Mutating a nanobody against a phage DNA binding protein

The surface that this nanobody covered was almost entirely helical and rich in acidic side chains, with a few leucines, valines and arginines among them. It belonged to a DNA binding protein from an unclassified member of the Caudoviricetes, the tailed phages, and the sequence used may be just one domain of that protein. All the structures and outcomes described here were computed, and none was measured in an experiment.

Target sequence: MSEQTPYPQNRRLADARDDILTVHEFLDWCESQDIVLATPDDRDRLVKISEDTVTLVERSFGIDSAAVEAERRAMLESLRRPA

Starting nanobody: DVQLQASGGGSVQAGGSLRLSCVASQNIFSLRVVGWYRQVPGSQRERVALIADGLARYAGSVEGRFTISRDNAKNSIYLQMNNLKPEDSAVYYCRARGYGSYWGQGTQVTVSS

Backbone model:
């Protein structure tokens, strides 16, 4: 039996989409309350994160955002070459 | 720099319909989560609808009356608003997330009883 799983990161994204939306709803609430995500620097001062929140959230679900983008580019290339 | 241009607001009577549009200035492959928000002066901005990867969610107050959709070919996000109520009166903003967060300019919706 031939198995085709050519876009595993996009599959993981689709499988997690409901949970990912829940996290974004929470982050929207945080923003409305002037609550920001921060990490300590070398001197234990809190510094607002520089990572994009979509990338951060996807990473927390084990999803590599760059790999998702690469897979989507490959999807578009495959549509350009009809059988 | 992606800019979002929201339009389609206006004045309608209760029970009426409006369709909001939000057009992006550039095509962005990484727009993962898009949505509509609204704000009444003196209140916090409220999430109305989100869509990611074909899954849509709505605030309880608009569920069954509003529909969010996305047309990637037209670089557009829509909000179809049916059976409008005076409580829906607000400035509506679109937002897109993906390698940054981008807000549209507001469009006013006014629903009279």
């Amino acid at each position: 039996m031939s198995e085709q799983t050519p876009y595993p990161q996009n599959r993981r994204l689709a499988d997690a989409r409901d949970d990912i939306l829940t996290v974004h709803e929470f982050l929207d609430w945080c923003e409305s309350q002037d609550i920001v995500l921060a990490t300590p620097d070398d001197r234990d001062r809190l510094v607002k994160i520089s990572e994009d929140t979509v990338t951060l959230v996807e990473r927390s679900f084990g999803i590599d955002s760059a790999a998702v983008e690469a897979e989507r580019r490959a999807m578009l290339e495959s549509l350009r070459r009809p059988a | 720099d992606v800019q979002l241009q929201a339009s389609g607001g206006g004045s309608v009577q209760a029970g009426g319909s409006l369709r909001l549009s939000c057009v992006a200035s550039q095509n962005i492959f990484s727009l993962r989560v898009v949505g509509w928000y609204r704000q009444v002066p003196g209140s916090q901005r409220e999430r109305v609808a989100l869509i990611a990867d074909g899954l849509a969610r709505y605030a309880g107050s608009v569920e069954g009356r509003f529909t969010i959709s996305r047309d990637n070919a037209k670089n557009s996000i829509y909000l179809q608003m049916n059976n409008l109520k005076p409580e829906d009166s607000a400035v509506y903003y679109c937002r897109a997330r993906g390698y940054g967060s981008y807000w549209g300019q507001g469009t006013q919706v006014t629903v009279s009883s």

Residues are numbered sequentially along each chain, without an antibody numbering scheme. In the starting model, the nanobody's CDR2 lay over target L21, with binder R57 reaching the acidic D18 and E25 nearby. In CDR1, binder R32 paired with target E58 and E69. In CDR3, binder R95 and R97 both met target D28. Each mutant was built on the running best and compared with it, beginning with this design.

G98→M, in CDR3, was predicted to be tolerated, with no real gain or loss. The glycine had only grazed target V54, and the much longer methionine did little more, brushing V54 and D52. Small shifts elsewhere included new backbone hydrogen bonds from CDR1 to target R72. The mutation was not kept.

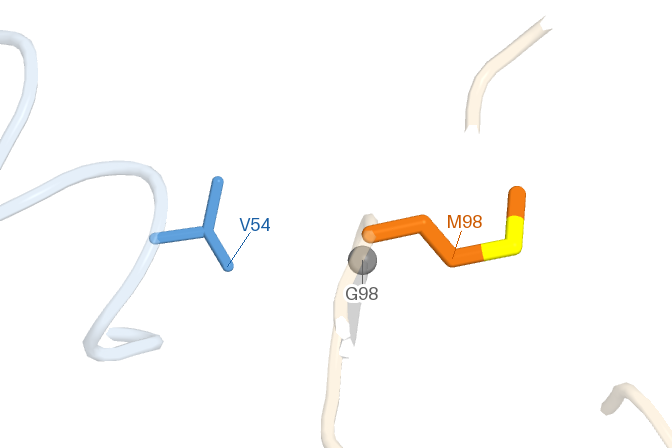
G98→M beside target V54, with the old side chain in gray, the new one in orange and target residues in blue. Here and below, any dashes link polar atoms that lie close in one sampled model; the description keeps to bonds found in a majority of the models.

L50→V + L55→F + G98→M was expected to reduce affinity. In CDR2, V50 still rested on target L21, and F55 covered target R17, D18 and L21 as the leucine had. M98 again made only glancing contact. However, binder Y37 stopped packing against target D28, and binder D53 lost its backbone hydrogen bond to target R17. Since G98→M alone had been neutral, the reshaped CDR2 side chains were the likelier cause.

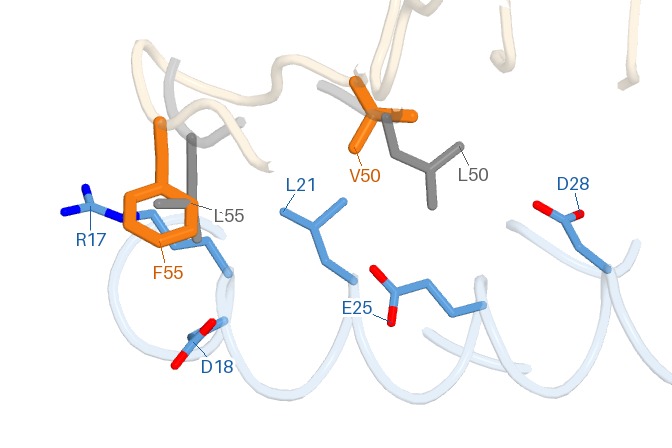
L55→F and L50→V with target R17, D18, L21, E25 and D28.

R32→L + A52→I + R57→N was predicted to be severely damaging. No reliable binding pose emerged, so there were no new contacts to inspect. The mutant gave up the salt bridges from binder R32 to target E58 and E69 and from binder R57 to target D18 and E25. It also put a branched side chain where the small A52 had sat against target L21. Losing positive charge on an acidic surface was a plausible cause, though the mutations could not be separated.

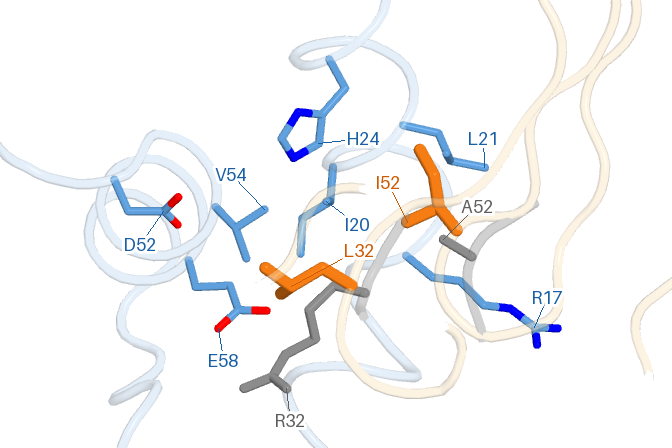
R32→L and A52→I, laid onto the earlier pose, near target R17, L21, V54 and E58.

R32→F + L55→K + Y99→N was expected to reduce affinity sharply. Here too the nanobody could not be placed with confidence. Phenylalanine could not supply the arginine's salt bridges, lysine brought a positive charge to a position that had touched target R17 and L21, and asparagine removed the CDR3 ring that had leaned on target E69. Any of these might have contributed.

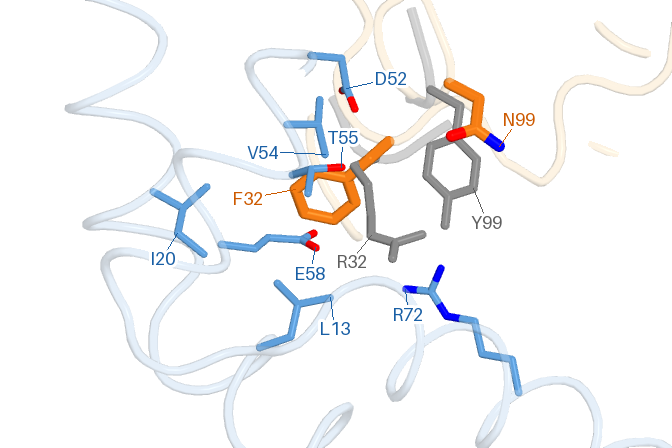
R32→F and Y99→N with target residues including D52, V54, E58 and R72.

For L55→M + R57→E + R97→K, the prediction was a large loss of affinity, and the modelled pose was uncertain. Methionine and lysine were fairly conservative replacements for the leucine on target L21 and the arginine on target D28. R57→E was the most suspect, because it put a negative charge where the arginine had bridged target D18 and E25.

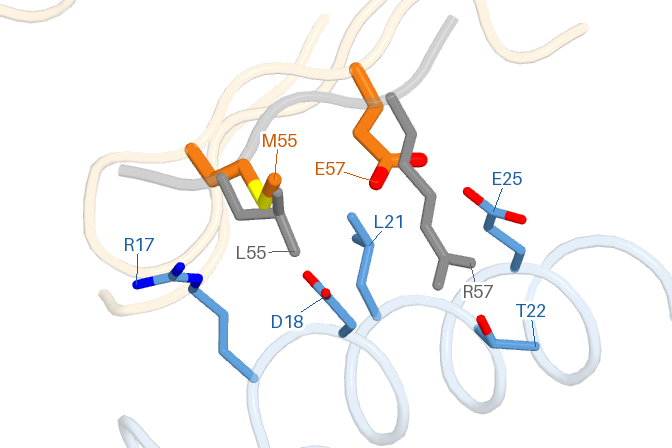
R57→E and L55→M with target R17, D18, L21, T22 and E25.

G100→N on its own was predicted to be very damaging. This CDR3 glycine had made a backbone hydrogen bond to D52, in a target loop, and the mutant had no dependable pose. Glycine fits tight spaces and allows backbone angles that other residues resist, so a side chain may have crowded the contact or reshaped CDR3.

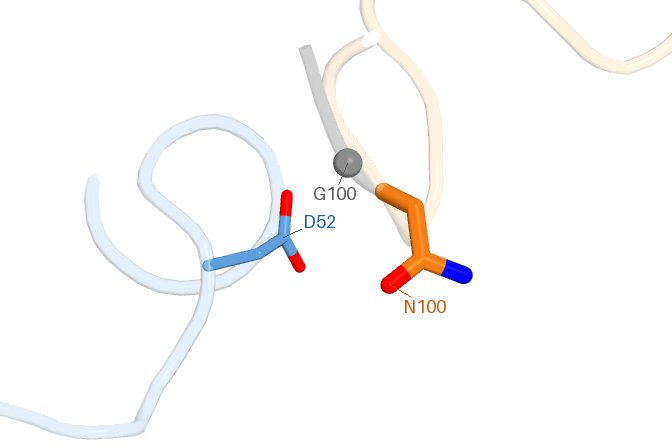
G100→N beside target D52.

L50→H was expected to enhance affinity greatly. The leucine had packed against target L21 alone. The histidine kept that contact, reached target E25 as well and hydrogen-bonded to it. An imidazole ring offers both a flat face and polar nitrogens, which probably suited this border between a hydrophobic side chain and an acid. Elsewhere, binder R97 gained contact with target H24, while binder D53 lost its salt bridge to target R72. This mutant became the running best.

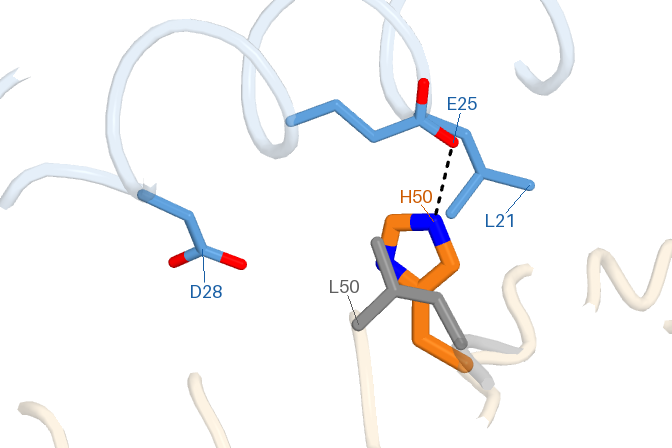
L50→H with target L21, E25 and D28.

F29→Y, in CDR1, was predicted to leave affinity about the same. The backbone hydrogen bond to target R72 survived, and the ring shifted its packing from R72 to L76. The added hydroxyl found no partner, so one aromatic ring seemed as good as the other. F29 stayed.

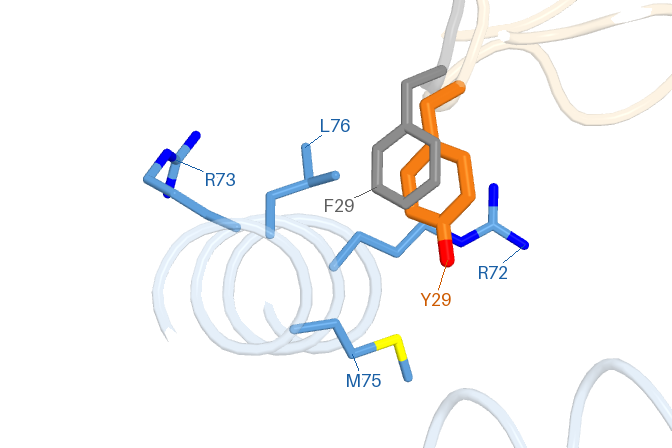
F29→Y with target R72, R73, M75 and L76.

R97→T was predicted to be damaging. The CDR3 arginine had lain along target H24 and V54 and formed a salt bridge with D28, whereas the threonine only just reached V54. With no other mutation present, this suggested that the arginine's length, its charge or both were useful.

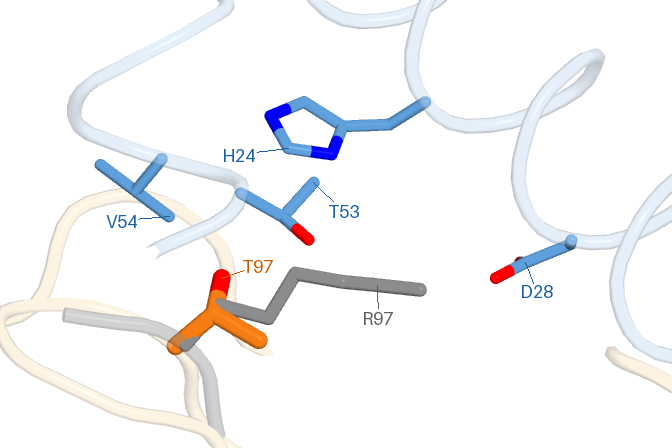
R97→T with target H24, D28, T53 and V54.

R32→G + A52→S + G100→A was expected to lower affinity steeply. Without a side chain, binder position 32 lost its salt bridges to target E58 and E69 and nearly all its packing. S52 still touched target L21, as the alanine had. A100 lost the backbone hydrogen bond to target D52 and merely skimmed E31. The largest visible loss was at position 32, but G100 had already proved sensitive by itself.

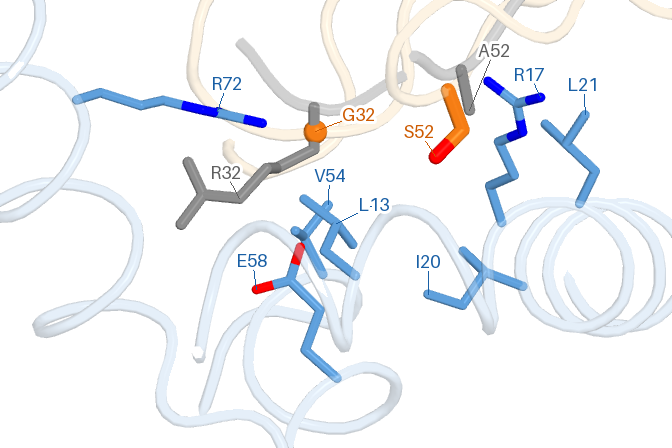
R32→G and A52→S with target residues including L21, V54, E58 and R72.

A heavy drop in affinity was predicted for R57→E + R97→G + G98→E, which yielded no trustworthy pose. It removed the binder arginine that bridged target D18 and E25 and the one that bridged D28, and it added glutamates at position 57 and near target V54. Such a swing toward negative charge probably suited this acidic face poorly.

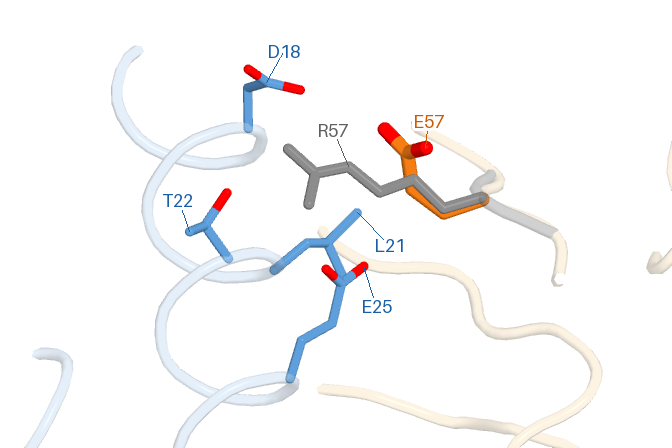
R57→E, laid onto the earlier pose, with target D18, L21, T22 and E25.

S30→N + D53→W + L55→P was predicted to be highly damaging. In CDR1, N30 made fuller contact than the serine had, touching target E69 and R72. CDR2, however, came away from its helix: W53 lay against target R72, giving up the aspartate's contacts with A14 and R17, and P55 kept only a trace of the leucine's packing on R17 and L21. Binder R57 also lost its salt bridge to target D18, and binder R32 its bridge to E69. A bulky tryptophan and a rigid proline may have distorted the loop.

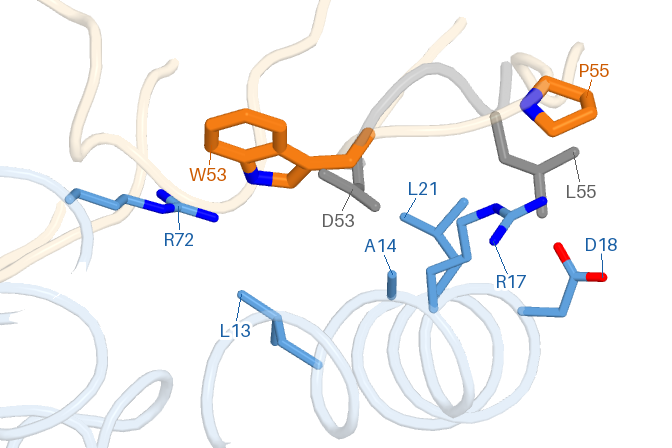
D53→W and L55→P with target A14, R17, D18, L21 and R72.

Y99→S was predicted to be tolerated. The tyrosine had packed against target E69 and hydrogen-bonded to the backbone of S65, while the serine made only faint contact with D52. Binder G100 also lost its hydrogen bond to target D52. These losses apparently cost little, hinting that glycine mattered at position 100 for something other than that bond. The running best kept Y99.

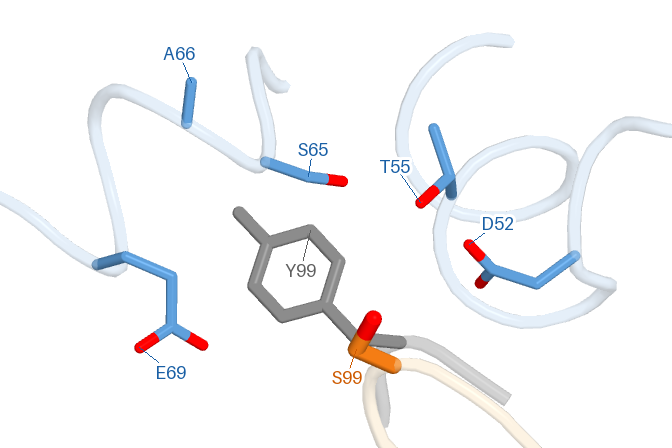
Y99→S with target D52, T55, S65, A66 and E69.

G98→R + Y99→T + G100→K was expected to reduce affinity. The nanobody shifted on the target, and R98, unlike the glycine, engaged target S50, D52 and T53. T99 gave up the tyrosine's contacts, and K100 traded the hydrogen bond to target D52 for a light touch on E31. In CDR1, R32 gained a salt bridge to target D52 but stopped packing on E58, and F29 left target R72. Extra positive charge was evidently not enough in this altered pose.

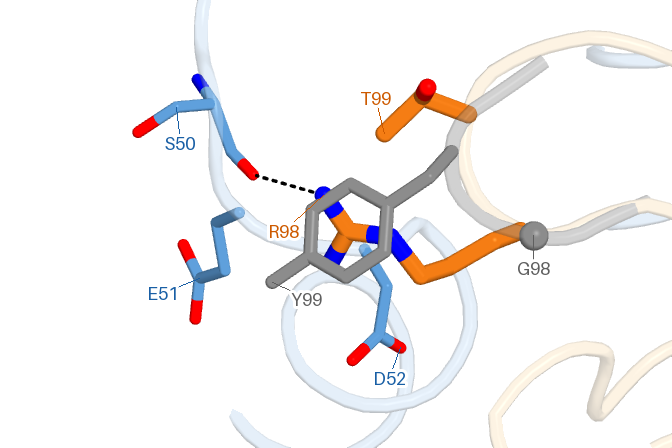
Y99→T and G98→R near target S50, E51 and D52, with the old binder laid onto the new pose.

S30→H + H50→F + R97→L was predicted to weaken binding considerably. H30 improved on the serine's slight contact, hydrogen-bonding to target E69 and touching R72. F50 kept the packing on target L21 but lost the histidine's hold on E25. L97 kept the packing on target H24 and V54 but could not pair with D28. Both results suggested that hydrophobic contact alone was a poor substitute for a polar bond to these acids.

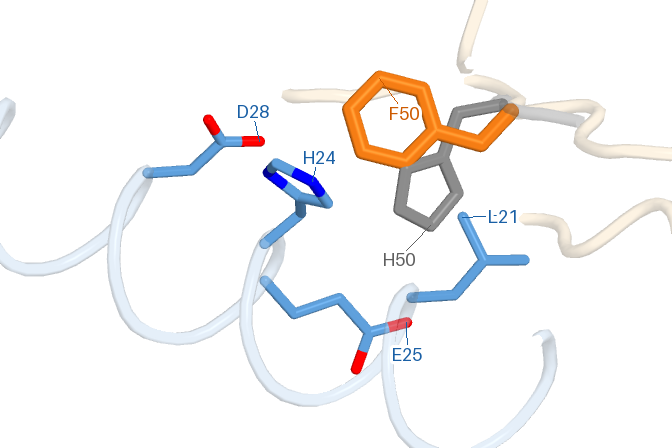
H50→F with target L21, H24, E25 and D28.

G98→M, now in the presence of H50, was again predicted to make no appreciable difference. As before, a glycine that skimmed target V54 became a methionine that skimmed V54 and D52. New backbone hydrogen bonds from binder S30 and L31 to target R72 brought no net benefit, and the running best was unchanged.

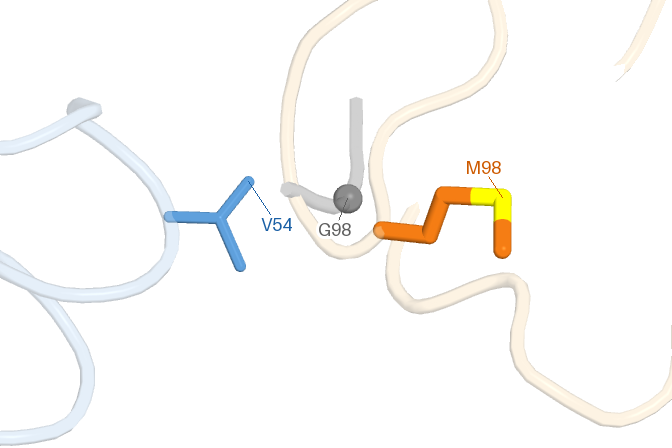
G98→M beside target V54, in the design carrying H50.

S30→E + G98→M + S101→D was predicted to be advantageous. M98 now packed properly against target V54. E30 had no stable target contact where the serine had grazed E69, and D101 in CDR3 sat near the like-charged target E31 where the serine had grazed D52. Binder D53 regained its salt bridge to target R72 and touched L13, while binder R32 lost its bridge to E69 and binder R97 lost its packing. These mixed changes did not clearly explain the gain, and G98→M alone had been neutral. All three mutations entered the running best.

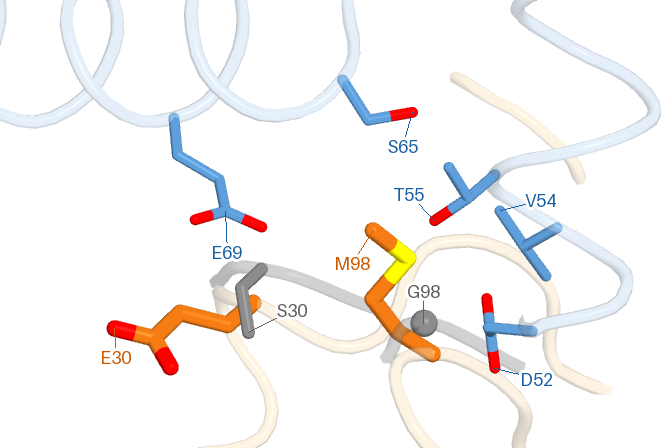
G98→M and S30→E with target D52, V54, T55, S65 and E69.

F29→S was expected to reduce affinity drastically. The phenylalanine had rested on target R72 and L76, and with serine there the complex had no convincing pose. Since tyrosine had been tolerated, the position appeared to need a large ring, whether to cover that helix or to support CDR1 itself.

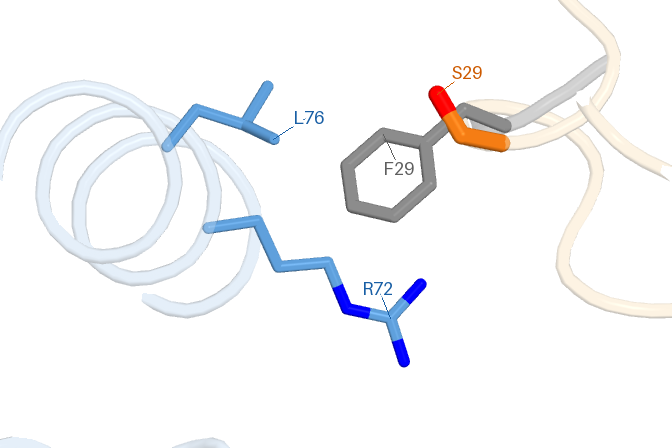
F29→S, laid onto the earlier pose, with target R72 and L76.

V33→D + R95→K + G100→N was predicted to be strongly damaging, and its pose could not be settled. It placed an acid where the CDR1 valine had packed on target H24, and shortened the CDR3 side chain that bridged target D28 and E31. It also repeated G100→N, which had been very harmful alone, so little could be concluded about the other two.

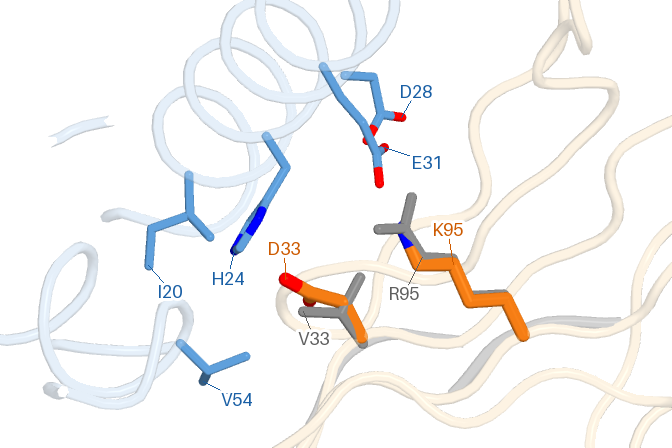
V33→D and R95→K, laid onto the earlier pose, with target I20, H24, D28, E31 and V54.

The best design overall carried S30→E + L50→H + G98→M + S101→D. It was expected to bind far better than the starting nanobody, and its modelled interface was a confident one.

Final nanobody: DVQLQASGGGSVQAGGSLRLSCVASQNIFELRVVGWYRQVPGSQRERVAHIADGLARYAGSVEGRFTISRDNAKNSIYLQMNNLKPEDSAVYYCRARMYGDYWGQGTQVTVSS

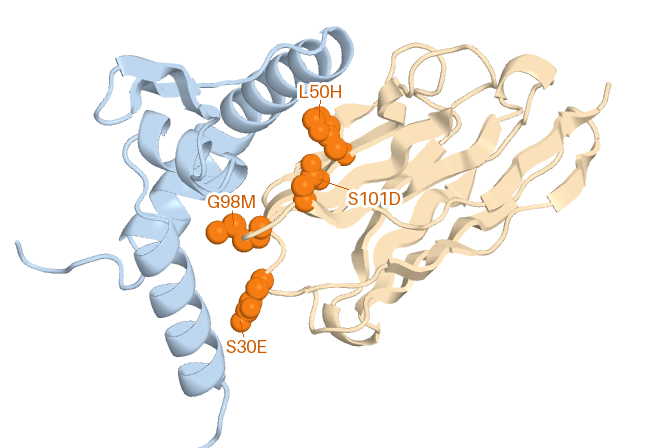
The whole final complex, with the target in pale blue, the nanobody in pale orange and the side chains that differ from the start as orange spheres.

For this target, the predictions favored a binder that covers the exposed hydrophobic side chains while giving the acids around them polar partners. The clearest evidence came from single mutations: histidine at binder position 50 to span target L21 and E25, an aromatic ring at 29 against target R72 and L76, arginine at 97 for target D28, and glycine at 100 beside target D52. They also favored keeping binder R32 for target E58, R57 for D18 and E25, and R95 for D28 and E31, along with D53 and L55 along the helix bearing target R17, although these were only ever changed in combination. Binder positions 98 and 99 were more forgiving, and the acids at 30 and 101 were favored only as a set with M98. The changes to avoid, by these predictions, were stripping or reversing the interface arginines, shrinking F29, giving position 100 a side chain, and trading a polar bond to a target acid for hydrophobic packing alone.